Tuning a minibinder against peptide deformylase

The target is peptide deformylase from an unclassified Candidatus Omnitrophota bacterium: MSLLKLRTYPDPVLKRQAAPHQTFGPLDQKLFDDMIETMYRDDGVGLAAPQVGISKRIFVCSPRMTRGEEYVMVNPVIEKATGAAVAAEGCLSLPGISADVERATEVRLTYQDRSGRLHRIEVYDFFARVVQHEMDHLNGKLLIDHFTGKKREELLGQYEKTRTAGDVSKLQD

The starting design is a 74-residue minibinder: DELEELFKLVRMFAKSKDREERRKIVRKIEKLVEKLEKKGIDIELPDFENDEEVYNLKRYVKFLVLKENGRVRF

A model of the two together, with the target as the first chain:
Amino acid sequence: MSLLKLRTYPDPVLKRQAAPHQTFGPLDQKLFDDMIETMYRDDGVGLAAPQVGISKRIFVCSPRMTRGEEYVMVNPVIEKATGAAVAAEGCLSLPGISADVERATEVRLTYQDRSGRLHRIEVYDFFARVVQHEMDHLNGKLLIDHFTGKKREELLGQYEKTRTAGDVSKLQD
Amino acid sequence: DELEELFKLVRMFAKSKDREERRKIVRKIEKLVEKLEKKGIDIELPDFENDEEVYNLKRYVKFLVLKENGRVRF
Repeated sequence: MSLLKLRTYPDPVLKRQAAPHQTFGPLDQKLFDDMIETMYRDDGVGLAAPQVGISKRIFVCSPRMTRGEEYVMVNPVIEKATGAAVAAEGCLSLPGISADVERATEVRLTYQDRSGRLHRIEVYDFFARVVQHEMDHLNGKLLIDHFTGKKREELLGQYEKTRTAGDVSKLQD
Repeated sequence: DELEELFKLVRMFAKSKDREERRKIVRKIEKLVEKLEKKGIDIELPDFENDEEVYNLKRYVKFLVLKENGRVRF
């Protein structure tokens, strides 16, 4: 079992547009497995490759947090998104942050599985929310980027408080 | 809260090696799941002799607790 290092805001890799991923050999399979294990270690329902320092269009997810139900989604493309619902989201790259985000409730997408095989599926409600959250990571958009002004400042303040191991006031040196 | 109690029970079951203790915990789990189903929360019970299914129940109940509290990490 190999656990990957989580990258957290403001690591620049999180803000990049991730590049398409072309290979599906043994090293890629190890990456996918390591991402899945990292997701479960941190009680996540999703994890995008940029969150582990790899700027490639790859994410893994487990919408019910249940082993054996995970997806590997390579080069995902949302073809259609309809409906709207607001719900709370947290992010492994912004520990301690939770915020209400509006997402489509129905999403049709294509992706390649871990073998490179193309799939087209329709996902709904919570699964649709997970897919859209992870797609944001591939496009360099974090949870906080859904907010501006005072709300964004509030979320960043909460994040900085959670992020530090010591007294935040001492960090000004 | 009933989901947090269910999570604790499943965790206790997963750690227990005593046959009578495990049976008592299973009965408590079953009652609580039935109560939750009446509230519209559908939880599929595992084969309690299958460790993998029990651990997946534990993960799923943890997910439901996180979701109820708005703390799921995406």

The binder meets the target through its third helix and the C-terminal loop that follows. The helix lies against the target's Tyr40, Asp43 and the loop from Arg64 to Arg67. The binder's tail reaches into a cleft lined by the target's Val45, Glu89, Gly90, Leu92, Phe126, Arg129, Val130 and His133. All structures and outcomes below are model predictions, and none has been tested at the bench.

1. With tyrosine in place of Arg59 and aspartate in place of Phe63, the binder is predicted to lose a great deal of affinity. Both positions are on helix 3. In the starting design, Arg59 rests on the target's Tyr40 and Met65, and Phe63 sits among its Val45, Arg64, Met65 and Phe126. The variant has no reliable bound structure to inspect. A carboxylate in that largely greasy patch is the likelier culprit, although the changes are not tested apart.

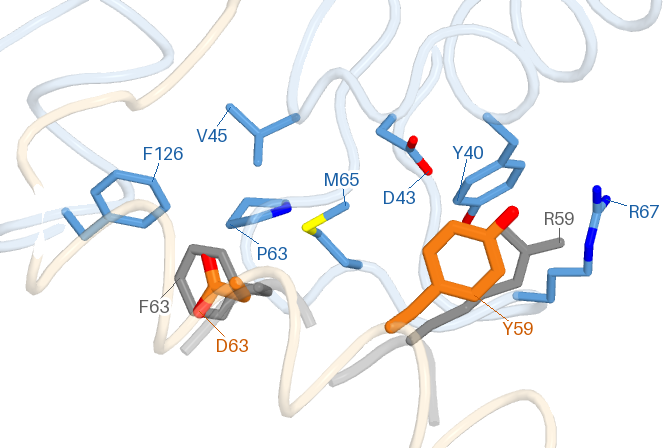
Aspartate in place of Phe63 and tyrosine in place of Arg59 near the target's Tyr40, Val45, Met65 and Phe126, with old side chains gray, new ones orange and target residues blue. Only one of the repeated predictions is pictured each time, with dashes for its possible hydrogen bonds; the text goes by what most predictions agree on, which may be fewer bonds.

2. Valine in place of Leu66 and glutamate in place of Arg71 give a variant that underperforms the running best in predicted binding. Leu66, on helix 3, lies against the target's Met65, and the shorter valine makes no lasting contact. Neither residue at loop position 71 holds on to the target. The binder's Lys62 also loses Met65 and its Phe63 loses Arg64, while its Arg11 gains a hydrogen bond to the target's Gln172 backbone. Lost reach at 66 is a plausible cause.

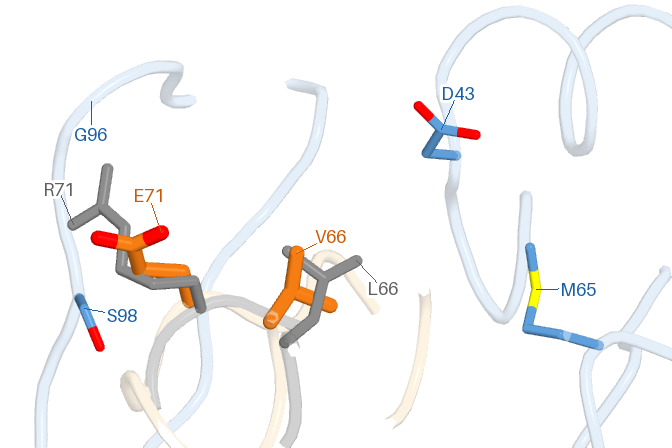
Valine in place of Leu66 and glutamate in place of Arg71, with the target's Asp43, Met65, Gly96 and Ser98.

3. For valine in place of Lys62 and alanine in place of Lys67, both on helix 3, predicted binding heads sharply downward. Lys62 forms a salt bridge with the target's Asp43 and leans on Met65. Valine still touches Asp43 but cannot pair with its charge. Alanine gives up the light touch of Lys67 on the target's Phe126, and the binder's Tyr60 and Phe63 come off Arg64. A new salt bridge from the binder's Arg73 to Asp43 apparently cannot make up the difference.

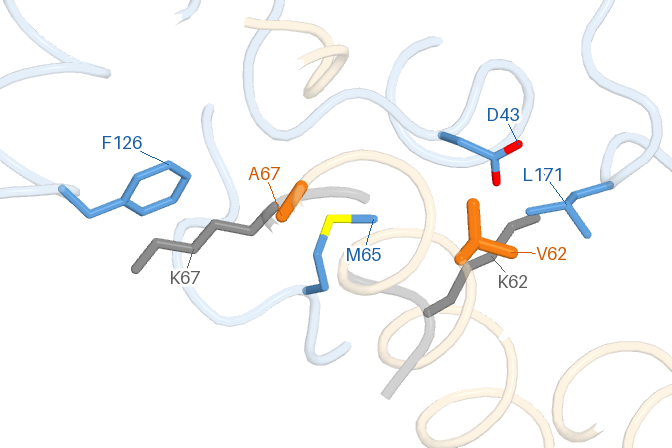
Valine in place of Lys62 and alanine in place of Lys67, with the target's Asp43, Met65, Phe126 and Leu171.

4. The variant with leucine in place of Tyr60 and histidine in place of Gly70 is one to drop, as it is expected to bind far worse. On helix 3, Tyr60 lies against the target's Arg64, whereas leucine only grazes Arg64 and Met65. In the loop, histidine keeps the glycine's backbone hydrogen bond to the target's Ser98 and adds contact with Ala88. These modest shifts hardly explain so large a loss. The loop may need a backbone shape that glycine adopts more easily.

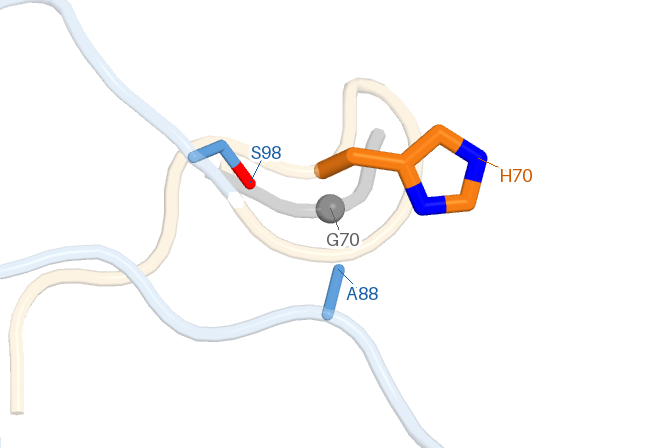
Histidine in place of Gly70, with the target's Ala88 and Ser98.

5. Leucine in place of Asn56, asparagine in place of Lys67 and tyrosine in place of Phe74 render the binder far less potent at binding, by prediction. Asn56, on helix 3, touches the target's Thr66 and Arg67 and hydrogen-bonds to the Arg67 backbone, which a leucine side chain cannot do. Lys67 skims the target's Phe126, and the terminal Phe74 fills the cleft between Val45, Phe126, Val130 and His133. No dependable complex emerges, so the loss cannot be assigned to any one change.

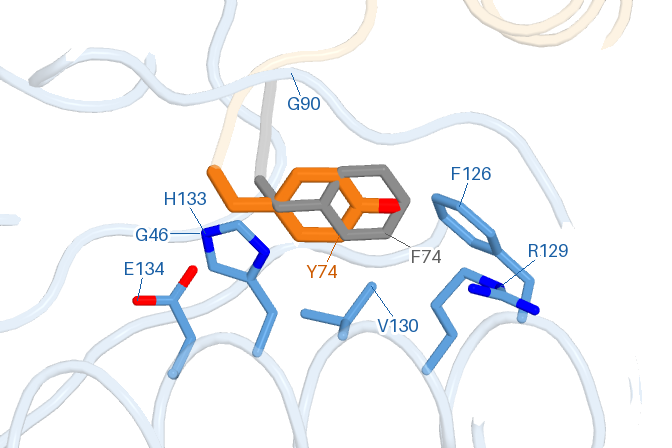
Tyrosine in place of Phe74, with target residues including Gly90, Phe126, Val130, His133 and Glu134.

6. Given aspartate in place of Asn56 and phenylalanine in place of Lys67, the binder loses much of its modelled affinity. Aspartate might seem a good partner for the target's Arg67, yet it hardly reaches it, and the backbone hydrogen bond and Thr66 contact are gone. Asparagine can donate a hydrogen bond, while charged aspartate only accepts. Phe67 does settle against the target's Phe126, but the binder's Lys62 and Phe63 lose Met65 and Arg64. Both replacements of Asn56 remove its amide, which suggests that group matters.

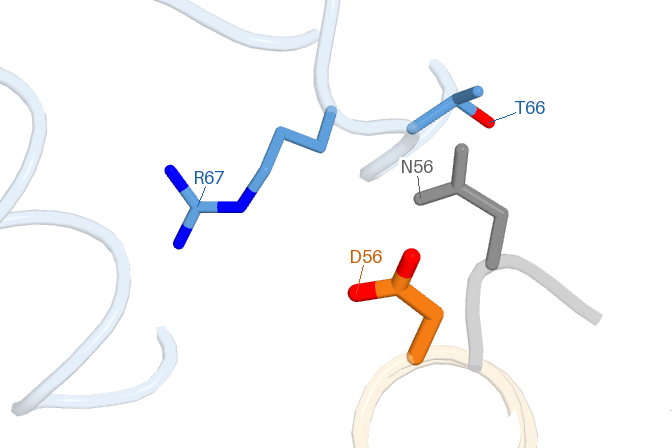
Aspartate in place of Asn56, with the target's Thr66 and Arg67.

7. Histidine in place of Tyr60 and leucine in place of Val72 leave the variant far behind the running best in predicted binding. His60 trades packing against the target's Arg64 for a hydrogen bond to its backbone. In the tail, Leu72 keeps the backbone bond to the target's Gly90 and the contact with Phe126, but loses Val45. The compact, branched valine may simply fit better. The binder's Lys62 and Phe63 again lose Met65 and Arg64, and new contacts from its Phe7 and Arg71 to the target's Gln172 and Ser169 do not rescue it.

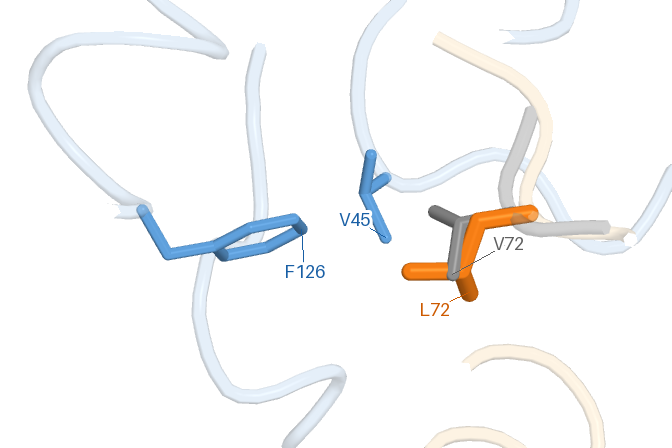
Leucine in place of Val72, with the target's Val45 and Phe126.

8. With asparagine in place of Arg59, glycine in place of Lys67 and glutamate in place of Arg73, the computed direction for binding is steeply down. In the running best, the tail's Arg73 pairs backbones with the target's Val45 and rests on Leu92. The variant cannot be placed on the target with confidence, and each change is suspect. Asparagine offers less surface to the target's Tyr40 and Met65, glycine tends to loosen helices, and glutamate brings negative charge near the target's Asp42 and Asp43.

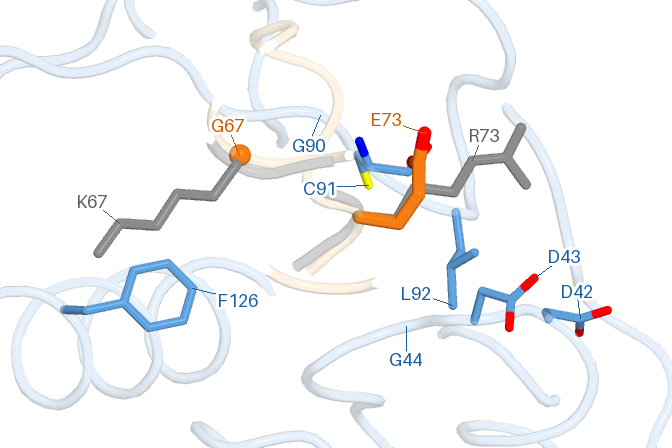
Glutamate in place of Arg73 and glycine in place of Lys67, with target residues including Asp42, Asp43, Leu92 and Phe126.

9. The variant with phenylalanine in place of Tyr60, tyrosine in place of Leu66 and tyrosine in place of Phe74 is a keeper, predicted to bind better. Where Leu66 touches only the target's Met65, Tyr66 hydrogen-bonds to Asp43 and the Leu171 backbone and packs against Asp43, Lys170 and Leu171. Its long ring and polar tip seem well suited to reaching the target's C-terminal stretch. Tyr74 stays in the cleft but leaves Phe126, and its backbone bonds move from the target's Gly90 and His133 to Gln51 and Leu92. Phe60 only brushes Arg64 and Met65. The binder's Arg71 now engages the target's Gly96 and Ser98, and its Arg73 touches Asp43.

Tyr66 looks like the main contributor, though it is not isolated. Lys62 and Phe63 lose Met65 and Arg64 here too, so those losses alone probably do not explain earlier results, and neither does Tyr74 in variant 5. All three changes carry forward in the new running best.

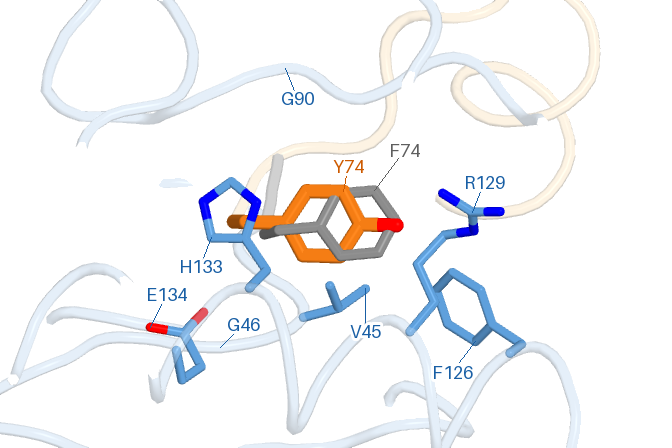
Tyrosine in place of Phe74, with target residues including Val45, Gly90, Phe126, Arg129 and His133.

10. Tryptophan in place of Arg59, alanine in place of Val72 and isoleucine in place of Tyr74 make the binder a much weaker predicted partner. No trustworthy bound arrangement is found. Alanine would cover less of the target's Val45 and Phe126, and isoleucine lacks the flat ring that lies against Val130 and His133, so an underfilled cleft is a reasonable guess. Tryptophan may also be too bulky beside the target's Tyr40 and Met65.

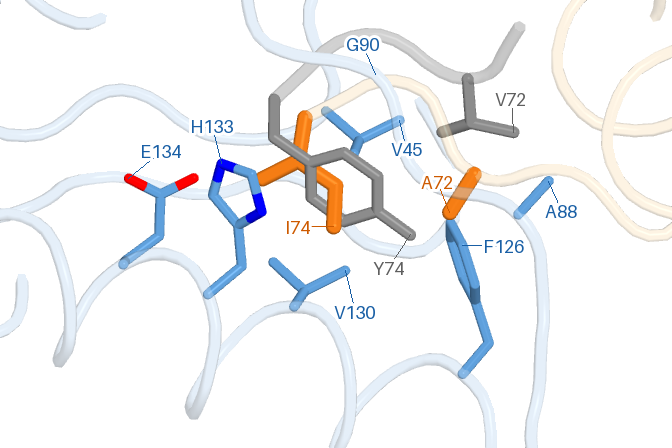
Isoleucine in place of Tyr74 and alanine in place of Val72, with target residues including Val45, Phe126, Val130 and His133.

11. The variant carrying isoleucine in place of Lys62 and asparagine in place of Arg71 suffers a large loss of predicted affinity. In the running best, Lys62 forms salt bridges with both Asp43 and Asp173 of the target. Isoleucine keeps the packing on Asp43 and Leu171 but neither charge pair. Asn71 loses the arginine's bond to the target's Gly96 backbone and scarcely meets Ser98. The binder's Tyr66 also loses its hydrogen bonds and its Lys170 contact. Together with variant 3, this points to a need for positive charge at 62.

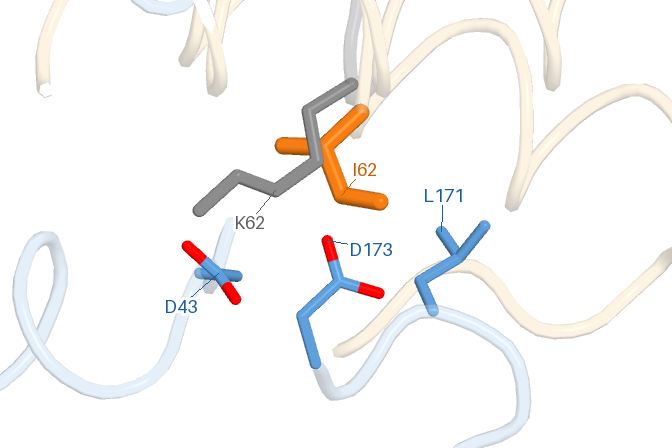
Isoleucine in place of Lys62, with the target's Asp43, Leu171 and Asp173.

12. With leucine in place of Ala14 and alanine in place of Glu53, the variant roughly matches the running best in modelled binding. Position 14 is on helix 1 and position 53 on helix 3, and neither has a lasting target contact before or after. A salt bridge appears between the binder's Lys58 and the target's Asp173, without clear benefit. The changes are not kept.

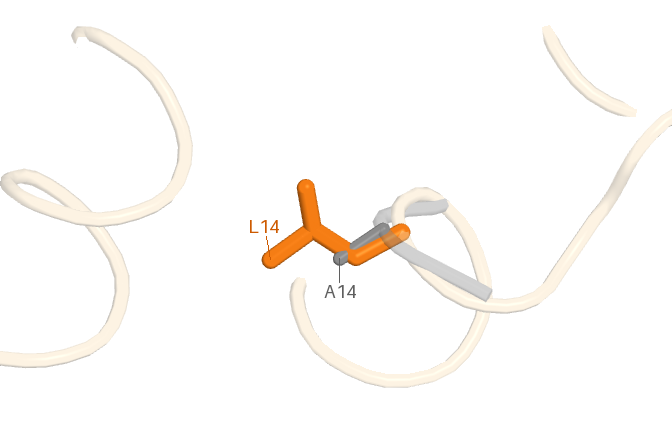
Leucine in place of Ala14, with no target residue close enough to draw.

13. For alanine in place of Lys24 and leucine in place of Phe63, predicted binding moves upward. Position 24, on helix 2, stays clear of the target either way. Leu63 keeps the phenylalanine's contacts with the target's Val45, Met65 and Phe126 and adds Arg64. The binder's Phe60 now rests on Arg64, and its Lys67 on Phe126. A smaller hydrophobic side chain may let helix 3 seat more closely, although an indirect effect of Ala24 cannot be excluded. Both changes join the running best.

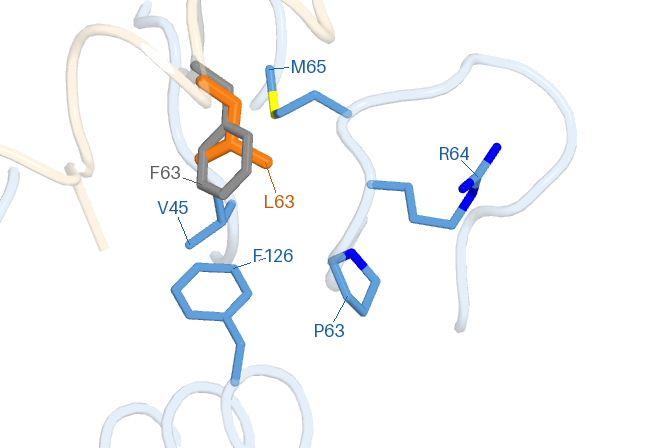
Leucine in place of Phe63, with the target's Val45, Pro63, Arg64, Met65 and Phe126.

14. The variant with lysine in place of Arg11, valine in place of Tyr66 and glutamate in place of Arg71 is a drop, computed to bind worse. None of the new residues holds the target. Gone are the hydrogen bond from Arg11, on helix 1, to the target's Asp173 backbone, the Tyr66 network with Asp43, Lys170 and Leu171, and the Arg71 contacts with Gly96 and Ser98. The binder's Phe7 loses Leu171, Lys62 loses Asp173 and Leu63 loses Val45. Tyr74 picks up Gly90 and Phe126, but releasing the target's C-terminal stretch seems to cost more.

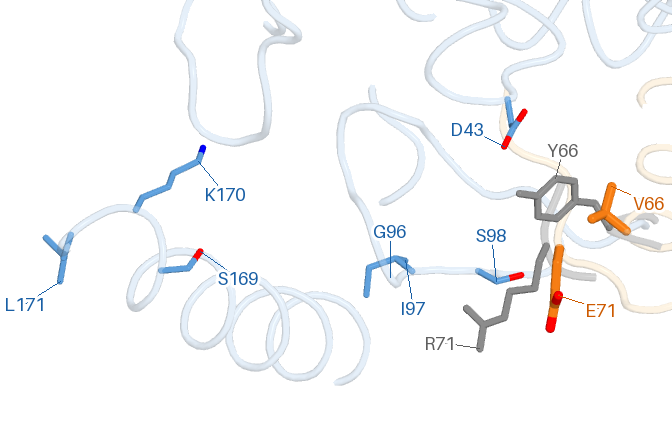
Valine in place of Tyr66 and glutamate in place of Arg71, with target residues including Asp43, Gly96, Ser98, Lys170 and Leu171.

15. Glycine in place of Lys58 and aspartate in place of Phe60 render the binder much less potent in predicted binding. In the running best, Lys58 only skims the target's Asp173, while Phe60 lies against Arg64. The variant yields no convincing complex. Glycine may weaken helix 3, and aspartate, despite its complementary charge, offers the arginine no broad surface to rest on.

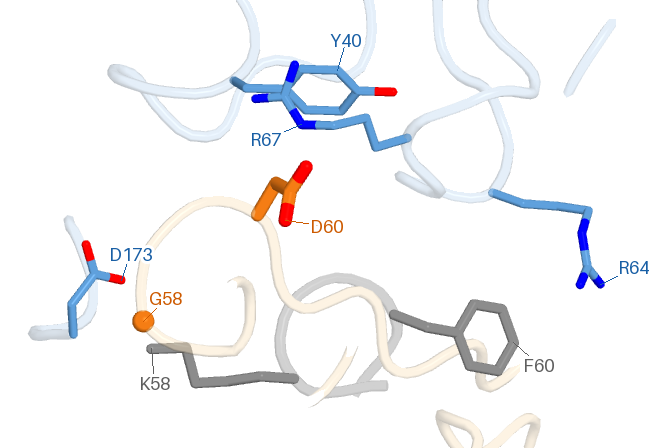
Aspartate in place of Phe60 and glycine in place of Lys58, laid onto the earlier design's pose, with the target's Tyr40, Arg64, Arg67 and Asp173.

The best design overall is variant 13, which carries Ala24, Phe60, Leu63, Tyr66 and Tyr74. It has a confidently modelled interface and is predicted to bind far better than the start: DELEELFKLVRMFAKSKDREERRAIVRKIEKLVEKLEKKGIDIELPDFENDEEVYNLKRFVKLLVYKENGRVRY

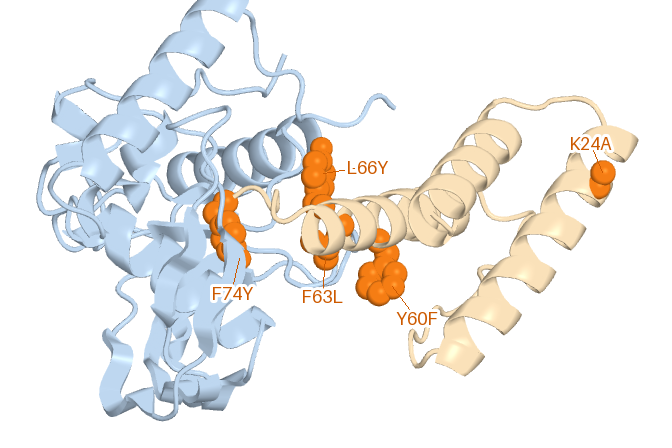
The final complex, with the target pale blue, the binder pale orange and side chains that differ from the start as orange spheres.

So what does this target want? Since the changes come in groups, each preference is an inference. In the binder's tail, the predictions favor an aromatic ring at 74 to fill the cleft, valine at 72 against the target's Val45 and Phe126, glycine at 70, and arginines at 71 and 73. In the final model, Arg73 also forms a salt bridge with the target's Asp167.

On helix 3, they favor asparagine at 56 for the target's Arg67 backbone, arginine at 59 over Tyr40 and Met65, an aromatic at 60 on Arg64, and a hydrophobic residue at 63, preferably leucine. Lysine at 62 and tyrosine at 66 link the target's Asp43 to its C-terminal stretch, helped by the binder's Phe7 and Arg11. Lys67 is worth keeping, as every variant replacing it fares poorly. The predictions argue against acidic residues at 56, 60, 63, 71 or 73, glycine within helix 3, an uncharged residue at 62, and small side chains at 66, 72 or 74.